# Reshaping a minibinder against the WWE domain of mouse PARP11

The surface covered by this 83-residue helical minibinder lay on the WWE domain of the mouse mono-ADP-ribosyltransferase PARP11. Its strands presented a cluster of aromatic side chains along with lysine and arginine, and its loops added a mix of polar, charged and hydrophobic groups.

Target sequence: SDVDDMDTSDTQWGWFYLAECGKWHMFQPDTNIQCSVSSEDIEKSFKTNPCGSISFTTSKFSYKIDFAEMKQMNLVTGKQRLIKR

Starting binder sequence: GISLRELLRQAEEILRRLEASSPGDAMLLMDVKDELYIIRRELEGSGEYEEFRRMVERIFRSNDWEEIRRMMRELVEEIRRRA

This is the structural model for those sequences.
Amino acid sequence: SDVDDMDTSDTQWGWFYLAECGKWHMFQPDTNIQCSVSSEDIEKSFKTNPCGSISFTTSKFSYKIDFAEMKQMNLVTGKQRLIKR
Amino acid sequence: GISLRELLRQAEEILRRLEASSPGDAMLLMDVKDELYIIRRELEGSGEYEEFRRMVERIFRSNDWEEIRRMMRELVEEIRRRA
């Protein structure tokens, strides 16, 4: 149908965290740290519950993204980073 | 606190992962920065190894993947000299 270009479920929203360097870095899978989370996973969770959260792990840590606060927290250290969409 | 042997093991693992990845790997740097945060706290708590604490502090504040990798290598070499 002619509307398929405008209504694509594969439109990719990027989700980013504010790194210590002051630059925004995209959340993306990374096999070097055994991390499977993607910006697509985060977007899916956000659309399901915009005031909820999503958690993910790496080889060293567990992290939580809180959509109401728009922050990422390292659950082992308590360190937080701003996120954006 | 942290023993010198354990500090070396942690530093070597960080360096190995940096050297095995592509330059500018942001997700790895996120993890590495948080690992360095813990190591820095452990070194501060012990009061020992002030030289290593200062080196870790400089690495933690760096904005540059290549600089972080280089400074991690220097840290590992210095720890090995003491261990």
């Amino acid at each position: 149908s002619d509307v398929d270009d405008m209504d694509t479920s594969d439109t990719q929203w990027g989700w980013f965290y504010l790194a210590e360097c002051g630059k925004w870095h995209m959340f993306q899978p990374d096999t070097n740290i055994q991390c499977s989370v993607s910006s697509e996973d985060i977007e899916k969770s956000f659309k399901t519950n915009p005031c909820g959260s999503i958690s993910f792990t790496t080889s060293k840590f567990s992290y939580k993204i809180d959509f109401a606060e728009m922050k990422q927290m390292n659950l082992v250290t308590g360190k937080q980073r701003l996120i954006k969409r | 606190g942290i023993s010198l042997r354990e500090l070396l093991r942690q530093a070597e693992e960080i360096l190995r992962r940096l050297e095995a990845s592509s330059p500018g790997d942001a997700m790895l740097l996120m993890d590495v920065k948080d690992e360095l945060y813990i190591i820095r706290r452990e070194l501060e708590g012990s009061g020992e190894y002030e030289e290593f604490r200062r080196m870790v502090e400089r690495i933690f504040r760096s904005n540059d993947w290549e600089e972080i990798r280089r400074m991690m290598r220097e840290l590992v070499e210095e720890i090995r000299r003491r261990a």

All structures and changes in binding described here were predicted by computation, and none was measured.

At the start, most contacts came from the binder's second helix. Its Met27 lay against target Phe27, its Met30 rested on target Tyr17, Phe56 and Tyr63, and its Asp34 formed salt bridges with target Lys79 and Arg81. Each variant was compared with the parent sequence, meaning the best design up to that point.

## p.Arg17Leu/p.Ala26Asn/p.Lys33Glu

The predicted verdict on p.Arg17Leu/p.Ala26Asn/p.Lys33Glu was improved binding, and this variant became the parent sequence. In the second helix, Asn26 kept alanine's backbone hydrogen bond to target Tyr17, while adding one to the backbone of target Met26 and contact with target Gln28.

Binder Lys33 had only grazed the target, whereas Glu33 formed a salt bridge with target Arg81 and a hydrogen bond to the backbone of target Glu20, despite that residue's like charge. Position 17, in the first helix, stayed marginal. The new polar bonds plausibly helped, but no replacement was tested alone.

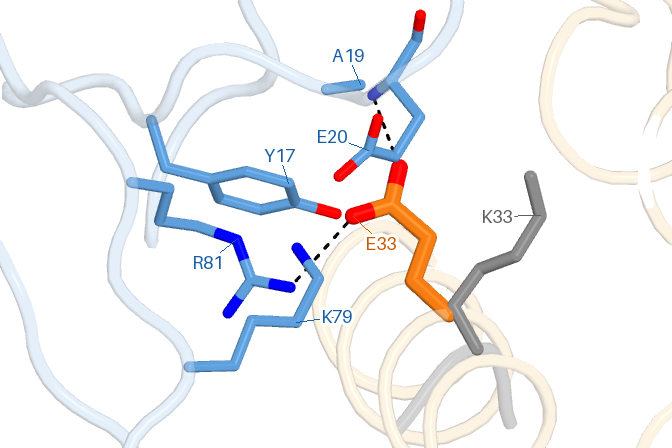
The p.Lys33Glu replacement near target Glu20 and Arg81, with the old side chain gray, the new one orange and target residues blue. These views use one predicted model apiece and draw its polar contacts as dashes; the discussion ignores those that don't recur across predictions.

## p.Asn26Thr/p.Met27His/p.Asp31Tyr

According to the model, p.Asn26Thr/p.Met27His/p.Asp31Tyr likely diminished binding, so the parent sequence stayed. Binder Thr26 lost the bond to target Met26, and binder His27 bonded to the backbone of target Gln28 but lost target Phe56. Binder Tyr31 traded hydrogen bonds with target Thr58 and Tyr63 for broader packing. Any of these second-helix changes could have been responsible.

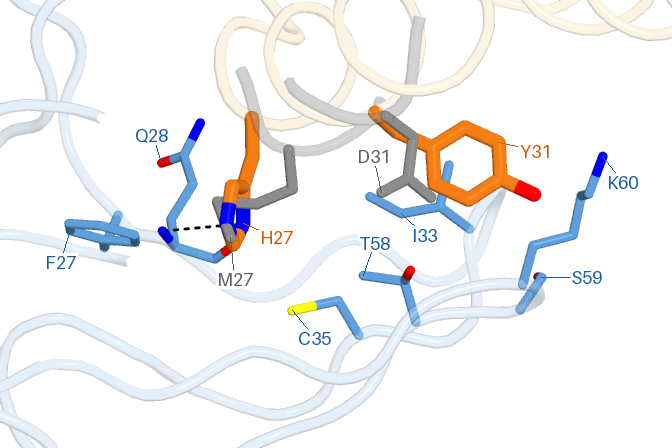
The p.Met27His/p.Asp31Tyr replacements with target Phe27, Gln28, Ile33 and Thr58.

## p.Met30Gln

The p.Met30Gln replacement was predicted to leave the binder about as potent at binding as the parent sequence, and was not kept. Glutamine still lay against target Tyr17, Tyr63 and Arg81, giving up target Phe56 while hydrogen bonding to target Gln72 and Arg81. Its similar length and new polar bonds may have offset the lost hydrophobic contact.

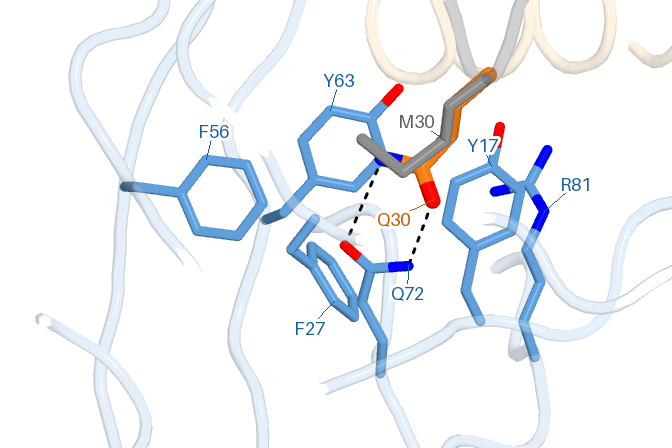
The p.Met30Gln replacement among target Tyr17, Phe56, Gln72 and Arg81.

## p.Met27Val/p.Asp34Tyr

In variant p.Met27Val/p.Asp34Tyr, computed binding was greatly diminished, and both replacements were dropped. The binder's shorter Val27 no longer reached target Phe27 or Phe56. Binder Tyr34 found new packing and hydrogen bonds, but a neutral ring could not keep the salt bridges to target Lys79 and Arg81. Either loss could have been costly.

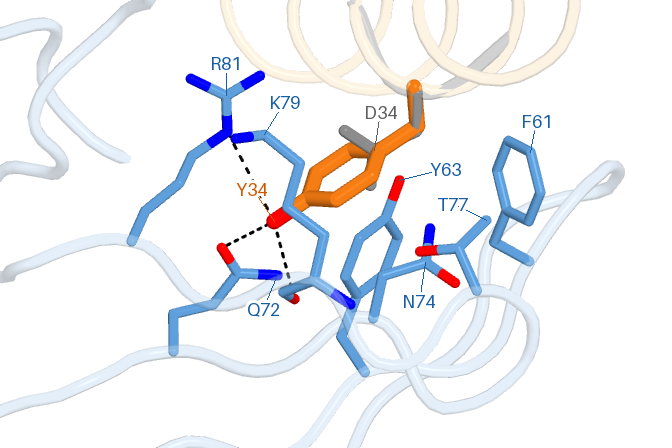
The p.Asp34Tyr replacement with target Phe61, Tyr63, Lys79 and Arg81.

## p.Met27Tyr/p.Leu28Phe/p.Asn63Trp

The modelled verdict on p.Met27Tyr/p.Leu28Phe/p.Asn63Trp was sharply reduced binding, leaving the parent sequence in place. Binder Tyr27 touched more of the target than methionine had, but binder Phe28 lost target Ile33, and Trp63, in a binder loop, exchanged target Lys23 for Glu20. Binder Met30 also lost its backbone bond to target Tyr17, suggesting that the added bulk shifted the helix.

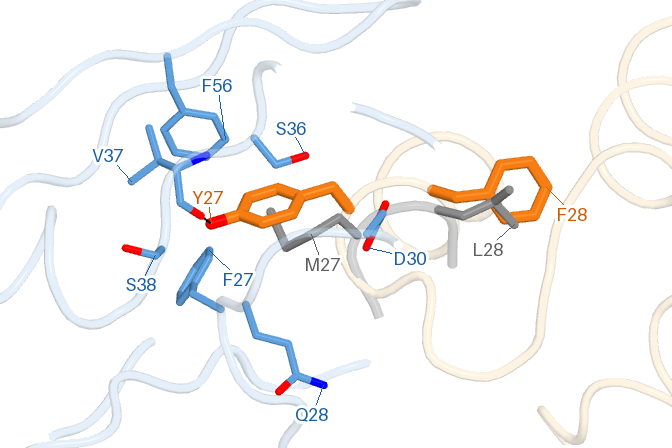
The p.Met27Tyr/p.Leu28Phe replacements beside target Phe27, Asp30, Val37 and Phe56.

## p.Leu29Tyr/p.Asp31Asn

From what the model said, p.Leu29Tyr/p.Asp31Asn likely had little effect on binding, and it was not adopted. Binder Tyr29 settled against target Ala19 and His25, where leucine had made scant contact. Binder Asn31 preserved aspartate's hydrogen bonds to target Thr58 and Tyr63, which suggested that a negative charge was dispensable there.

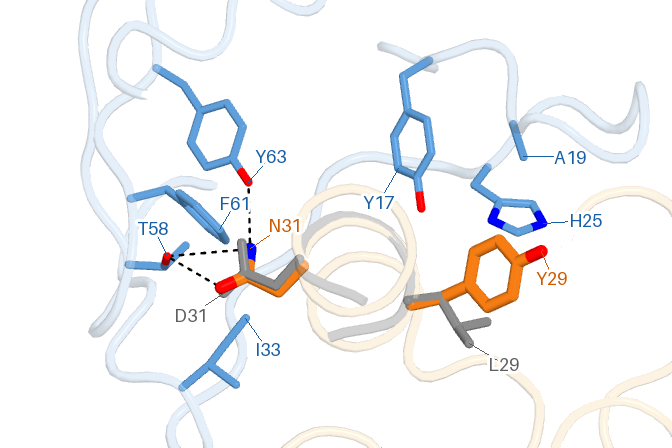
The p.Leu29Tyr/p.Asp31Asn replacements with target Ala19, His25, Thr58 and Tyr63.

## p.Glu13Gln

With p.Glu13Gln, the binder was expected to bind about as well as the parent sequence, which was retained. This first-helix replacement removed a salt bridge to target Lys60 and left no lasting contact. That ion pair apparently contributed little, as is common where water competes for charges.

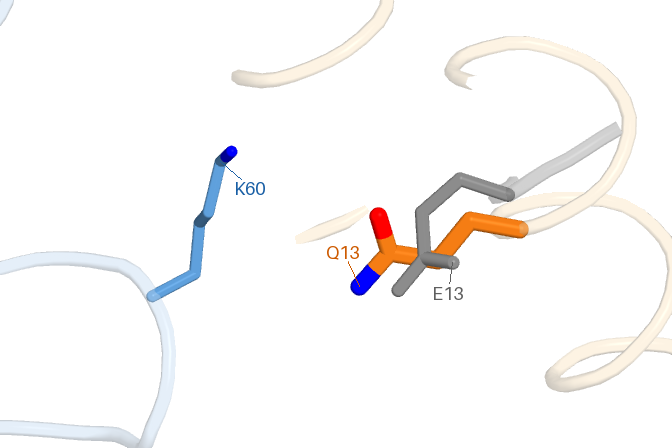
The p.Glu13Gln replacement and target Lys60.

## p.Met30Ile

Variant p.Met30Ile showed diminished binding in the prediction and was set aside. Isoleucine met the same target residues as methionine, but the backbone bond to target Tyr17 gave way to one with target Tyr63, and binder Asn26 lost its bond to target Met26. Branching close to the backbone may have made the side chain harder to seat among these rings.

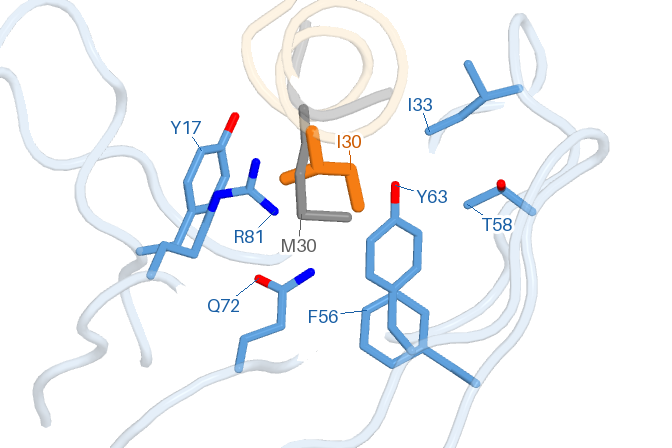
The p.Met30Ile replacement among target Tyr17, Phe56, Tyr63 and Arg81.

## p.Asn26Gln

The computed verdict on p.Asn26Gln was essentially unchanged binding, so asparagine stayed. The longer amide kept target Tyr17 and His25 but lost target Gln28 and the bond to target Met26. That bond therefore seemed inessential, although new contacts with target Asn32 elsewhere may have compensated.

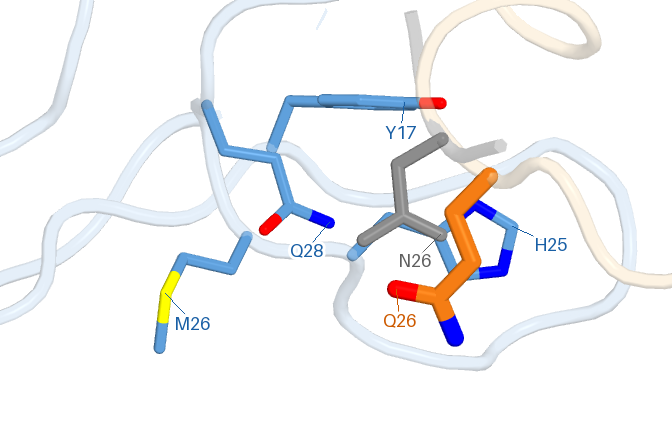
The p.Asn26Gln replacement with target Tyr17, His25, Met26 and Gln28.

## p.Ser21Gly

The model indicated that p.Ser21Gly likely enhanced binding slightly, and it entered the parent sequence. Neither residue at this binder loop position made lasting contact with the target, so contacts did not explain the gain. Glycine's greater backbone freedom may have eased the turn before the second helix.

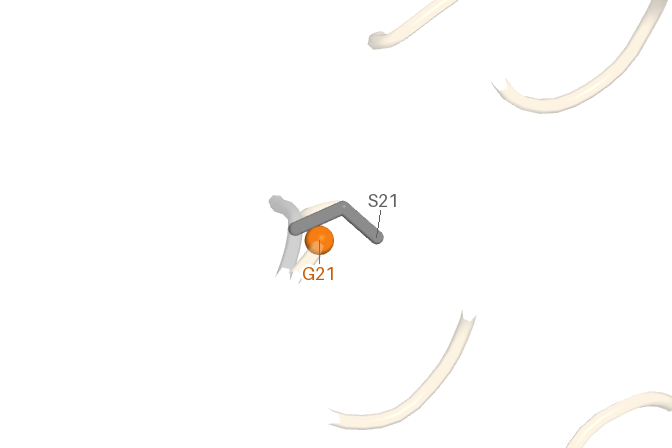
The p.Ser21Gly replacement, with no target residue close enough to draw.

## p.Asn26Gln/p.Met30Trp

The pair p.Asn26Gln/p.Met30Trp was predicted to render the binder far less potent at binding, and was discarded. Binder Gln26 again lost target Met26. Binder Trp30 added contact with target Phe27 but lost the backbone bond to target Tyr17, while binder Asp31 lost its bond to target Thr58. Since p.Asn26Gln alone had been neutral in the previous parent sequence, crowding by tryptophan was the likelier cause.

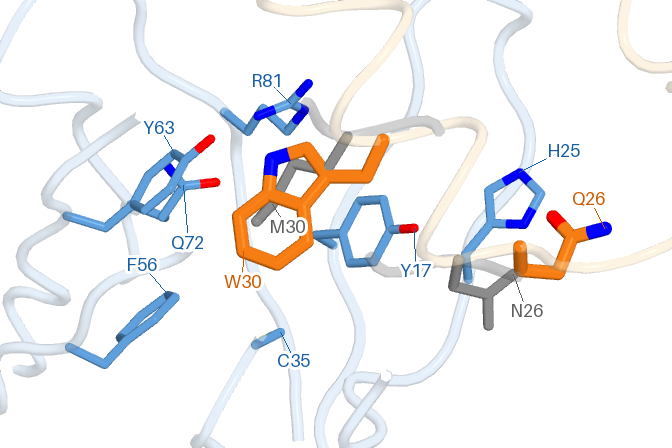
The p.Asn26Gln/p.Met30Trp replacements with target Tyr17, His25, Phe56 and Tyr63.

## p.Asp31Phe/p.Glu33Met

In variant p.Asp31Phe/p.Glu33Met, modelled binding was slightly enhanced, and both replacements were carried forward. Binder Phe31 gave up hydrogen bonds to target Thr58 and Tyr63 and spread across target Ile33, Thr58, Lys60 and Phe61. Binder Met33 lost the salt bridge to target Arg81, but still touched target Glu20, now without a like charge. Added nonpolar contact, reduced repulsion or both may have narrowly outweighed the lost bonds.

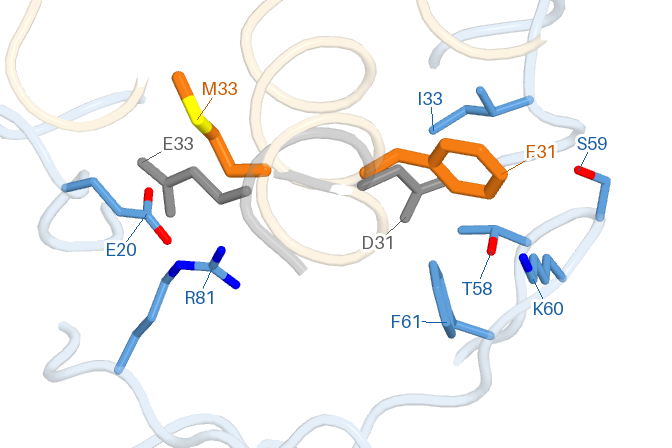
The p.Asp31Phe/p.Glu33Met replacements with target Glu20, Ile33, Thr58 and Phe61.

## p.Met30Val/p.Glu35Met

For p.Met30Val/p.Glu35Met, the predicted verdict was greatly reduced binding, and the parent sequence stood. Binder Met30 had occupied the aromatic cluster, and binder Glu35 had formed a salt bridge with target Lys60. The variant could not be placed reliably on the target, so its contacts offered no explanation.

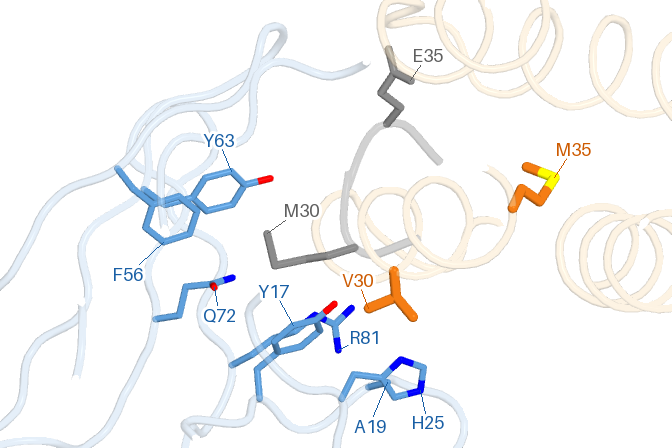
A close-up of variant p.Met30Val/p.Glu35Met with target Tyr17, Phe56, Tyr63 and Arg81.

## p.Met30Gln in the updated parent sequence

Judging by the model, p.Met30Gln again likely made little difference to binding, and methionine was retained. Glutamine once more exchanged contact with target Phe56 for hydrogen bonds to target Gln72 and Arg81. The repeat supported the inference that shape mattered more here than strict hydrophobicity.

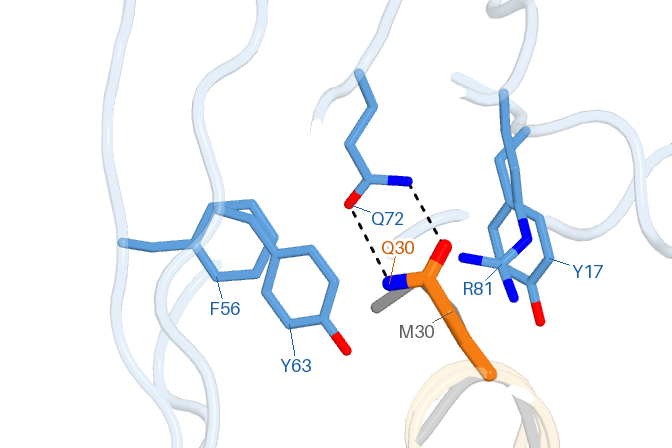
The p.Met30Gln replacement with target Tyr17, Tyr63, Gln72 and Arg81.

## p.Asp34Tyr/p.Asn63Trp

Together, p.Asp34Tyr/p.Asn63Trp were expected to make binding far weaker than in the parent sequence, and neither was kept. Binder Asp34 had paired with target Lys79 and Arg81, while binder Asn63 had touched target Cys21 and Lys23. No trustworthy arrangement of the new complex emerged. Each replacement had already appeared in a variant predicted to be much weaker, but never alone, so the blame could not be divided.

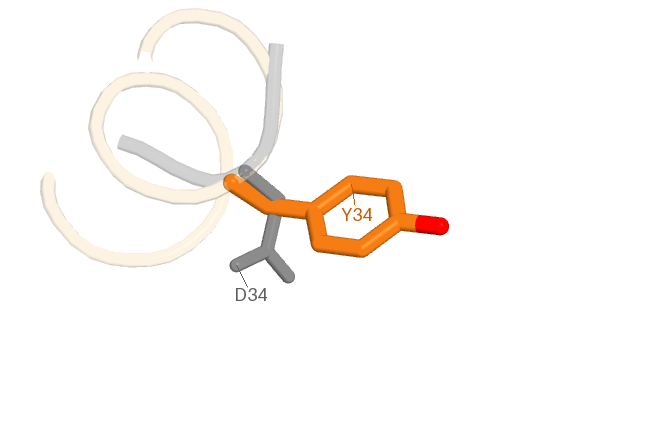
The p.Asp34Tyr replacement, with the old binder laid onto the new pose and no target residue near enough to draw.

## p.Ala20His/p.Met27Tyr

Variant p.Ala20His/p.Met27Tyr had strongly diminished predicted binding and was rejected. His20, in the binder's first helix, found no stable partner. Binder Tyr27 kept target Phe27 and Phe56 and bonded to target Ser39, but lost target Tyr17 and Gln28. Neighboring contacts also shifted, hinting that the ring fitted poorly, though its effect was not isolated.

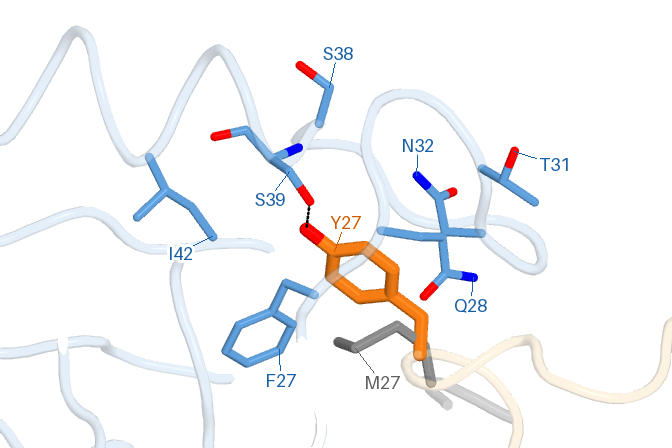
The p.Met27Tyr replacement near target Phe27, Gln28, Asn32 and Ser39.

## p.Leu17Asn/p.Met30Ser

The computed verdict on p.Leu17Asn/p.Met30Ser was reduced binding, so the parent sequence was unchanged. Binder position 17 went from marginal contact to none that persisted. Binder Ser30 hydrogen bonded to target Tyr17 but no longer reached target Phe56 or Tyr63, probably leaving the aromatic cluster underfilled.

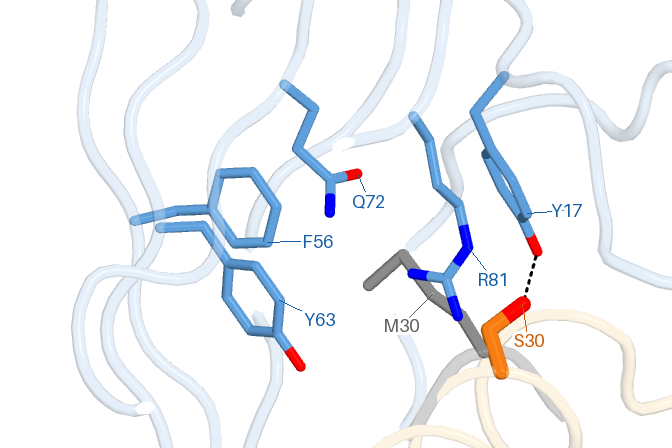
The p.Met30Ser replacement among target Tyr17, Phe56 and Tyr63.

## The final design and what the target favored

The best design combined p.Arg17Leu/p.Ser21Gly/p.Ala26Asn/p.Asp31Phe/p.Lys33Met. It was predicted to bind far better than the start, with a confidently modelled interface.

Final binder sequence: GISLRELLRQAEEILRLLEAGSPGDNMLLMFVMDELYIIRRELEGSGEYEEFRRMVERIFRSNDWEEIRRMMRELVEEIRRRA

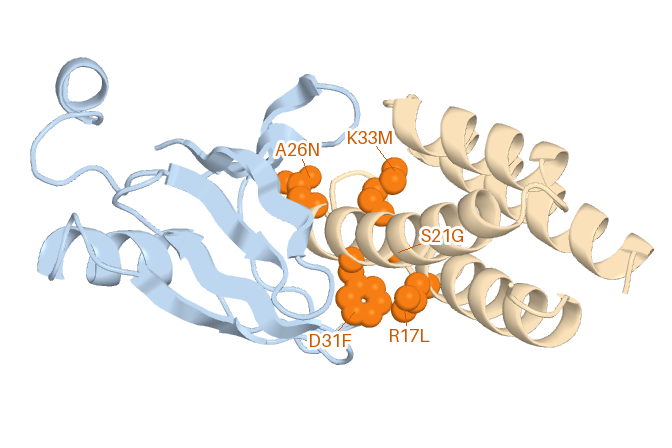
The whole final complex, with the target pale blue, the binder pale orange and side chains that differ from the start as orange spheres.

The predictions favored an interface carried by the binder's second helix, apparently anchored at positions 27, 30 and 34. The evidence was clearest at position 30, where a long, flexible methionine or glutamine suited target Tyr17, Tyr63 and Arg81. Combined replacements pointed, less directly, to methionine at 27 against target Phe27 and Phe56, and aspartate at 34 facing target Lys79 and Arg81.

Around that core, the predictions favored an amide at binder position 26, glycine at 21, and phenylalanine at 31 together with methionine at 33. They disfavored variants with a short, beta-branched or very bulky residue at 30, a ring or valine at 27, tyrosine at 34, or tryptophan at 63. Extra contacts alone did not ensure better predicted binding, and preserving the fit of the central side chains appeared to matter more.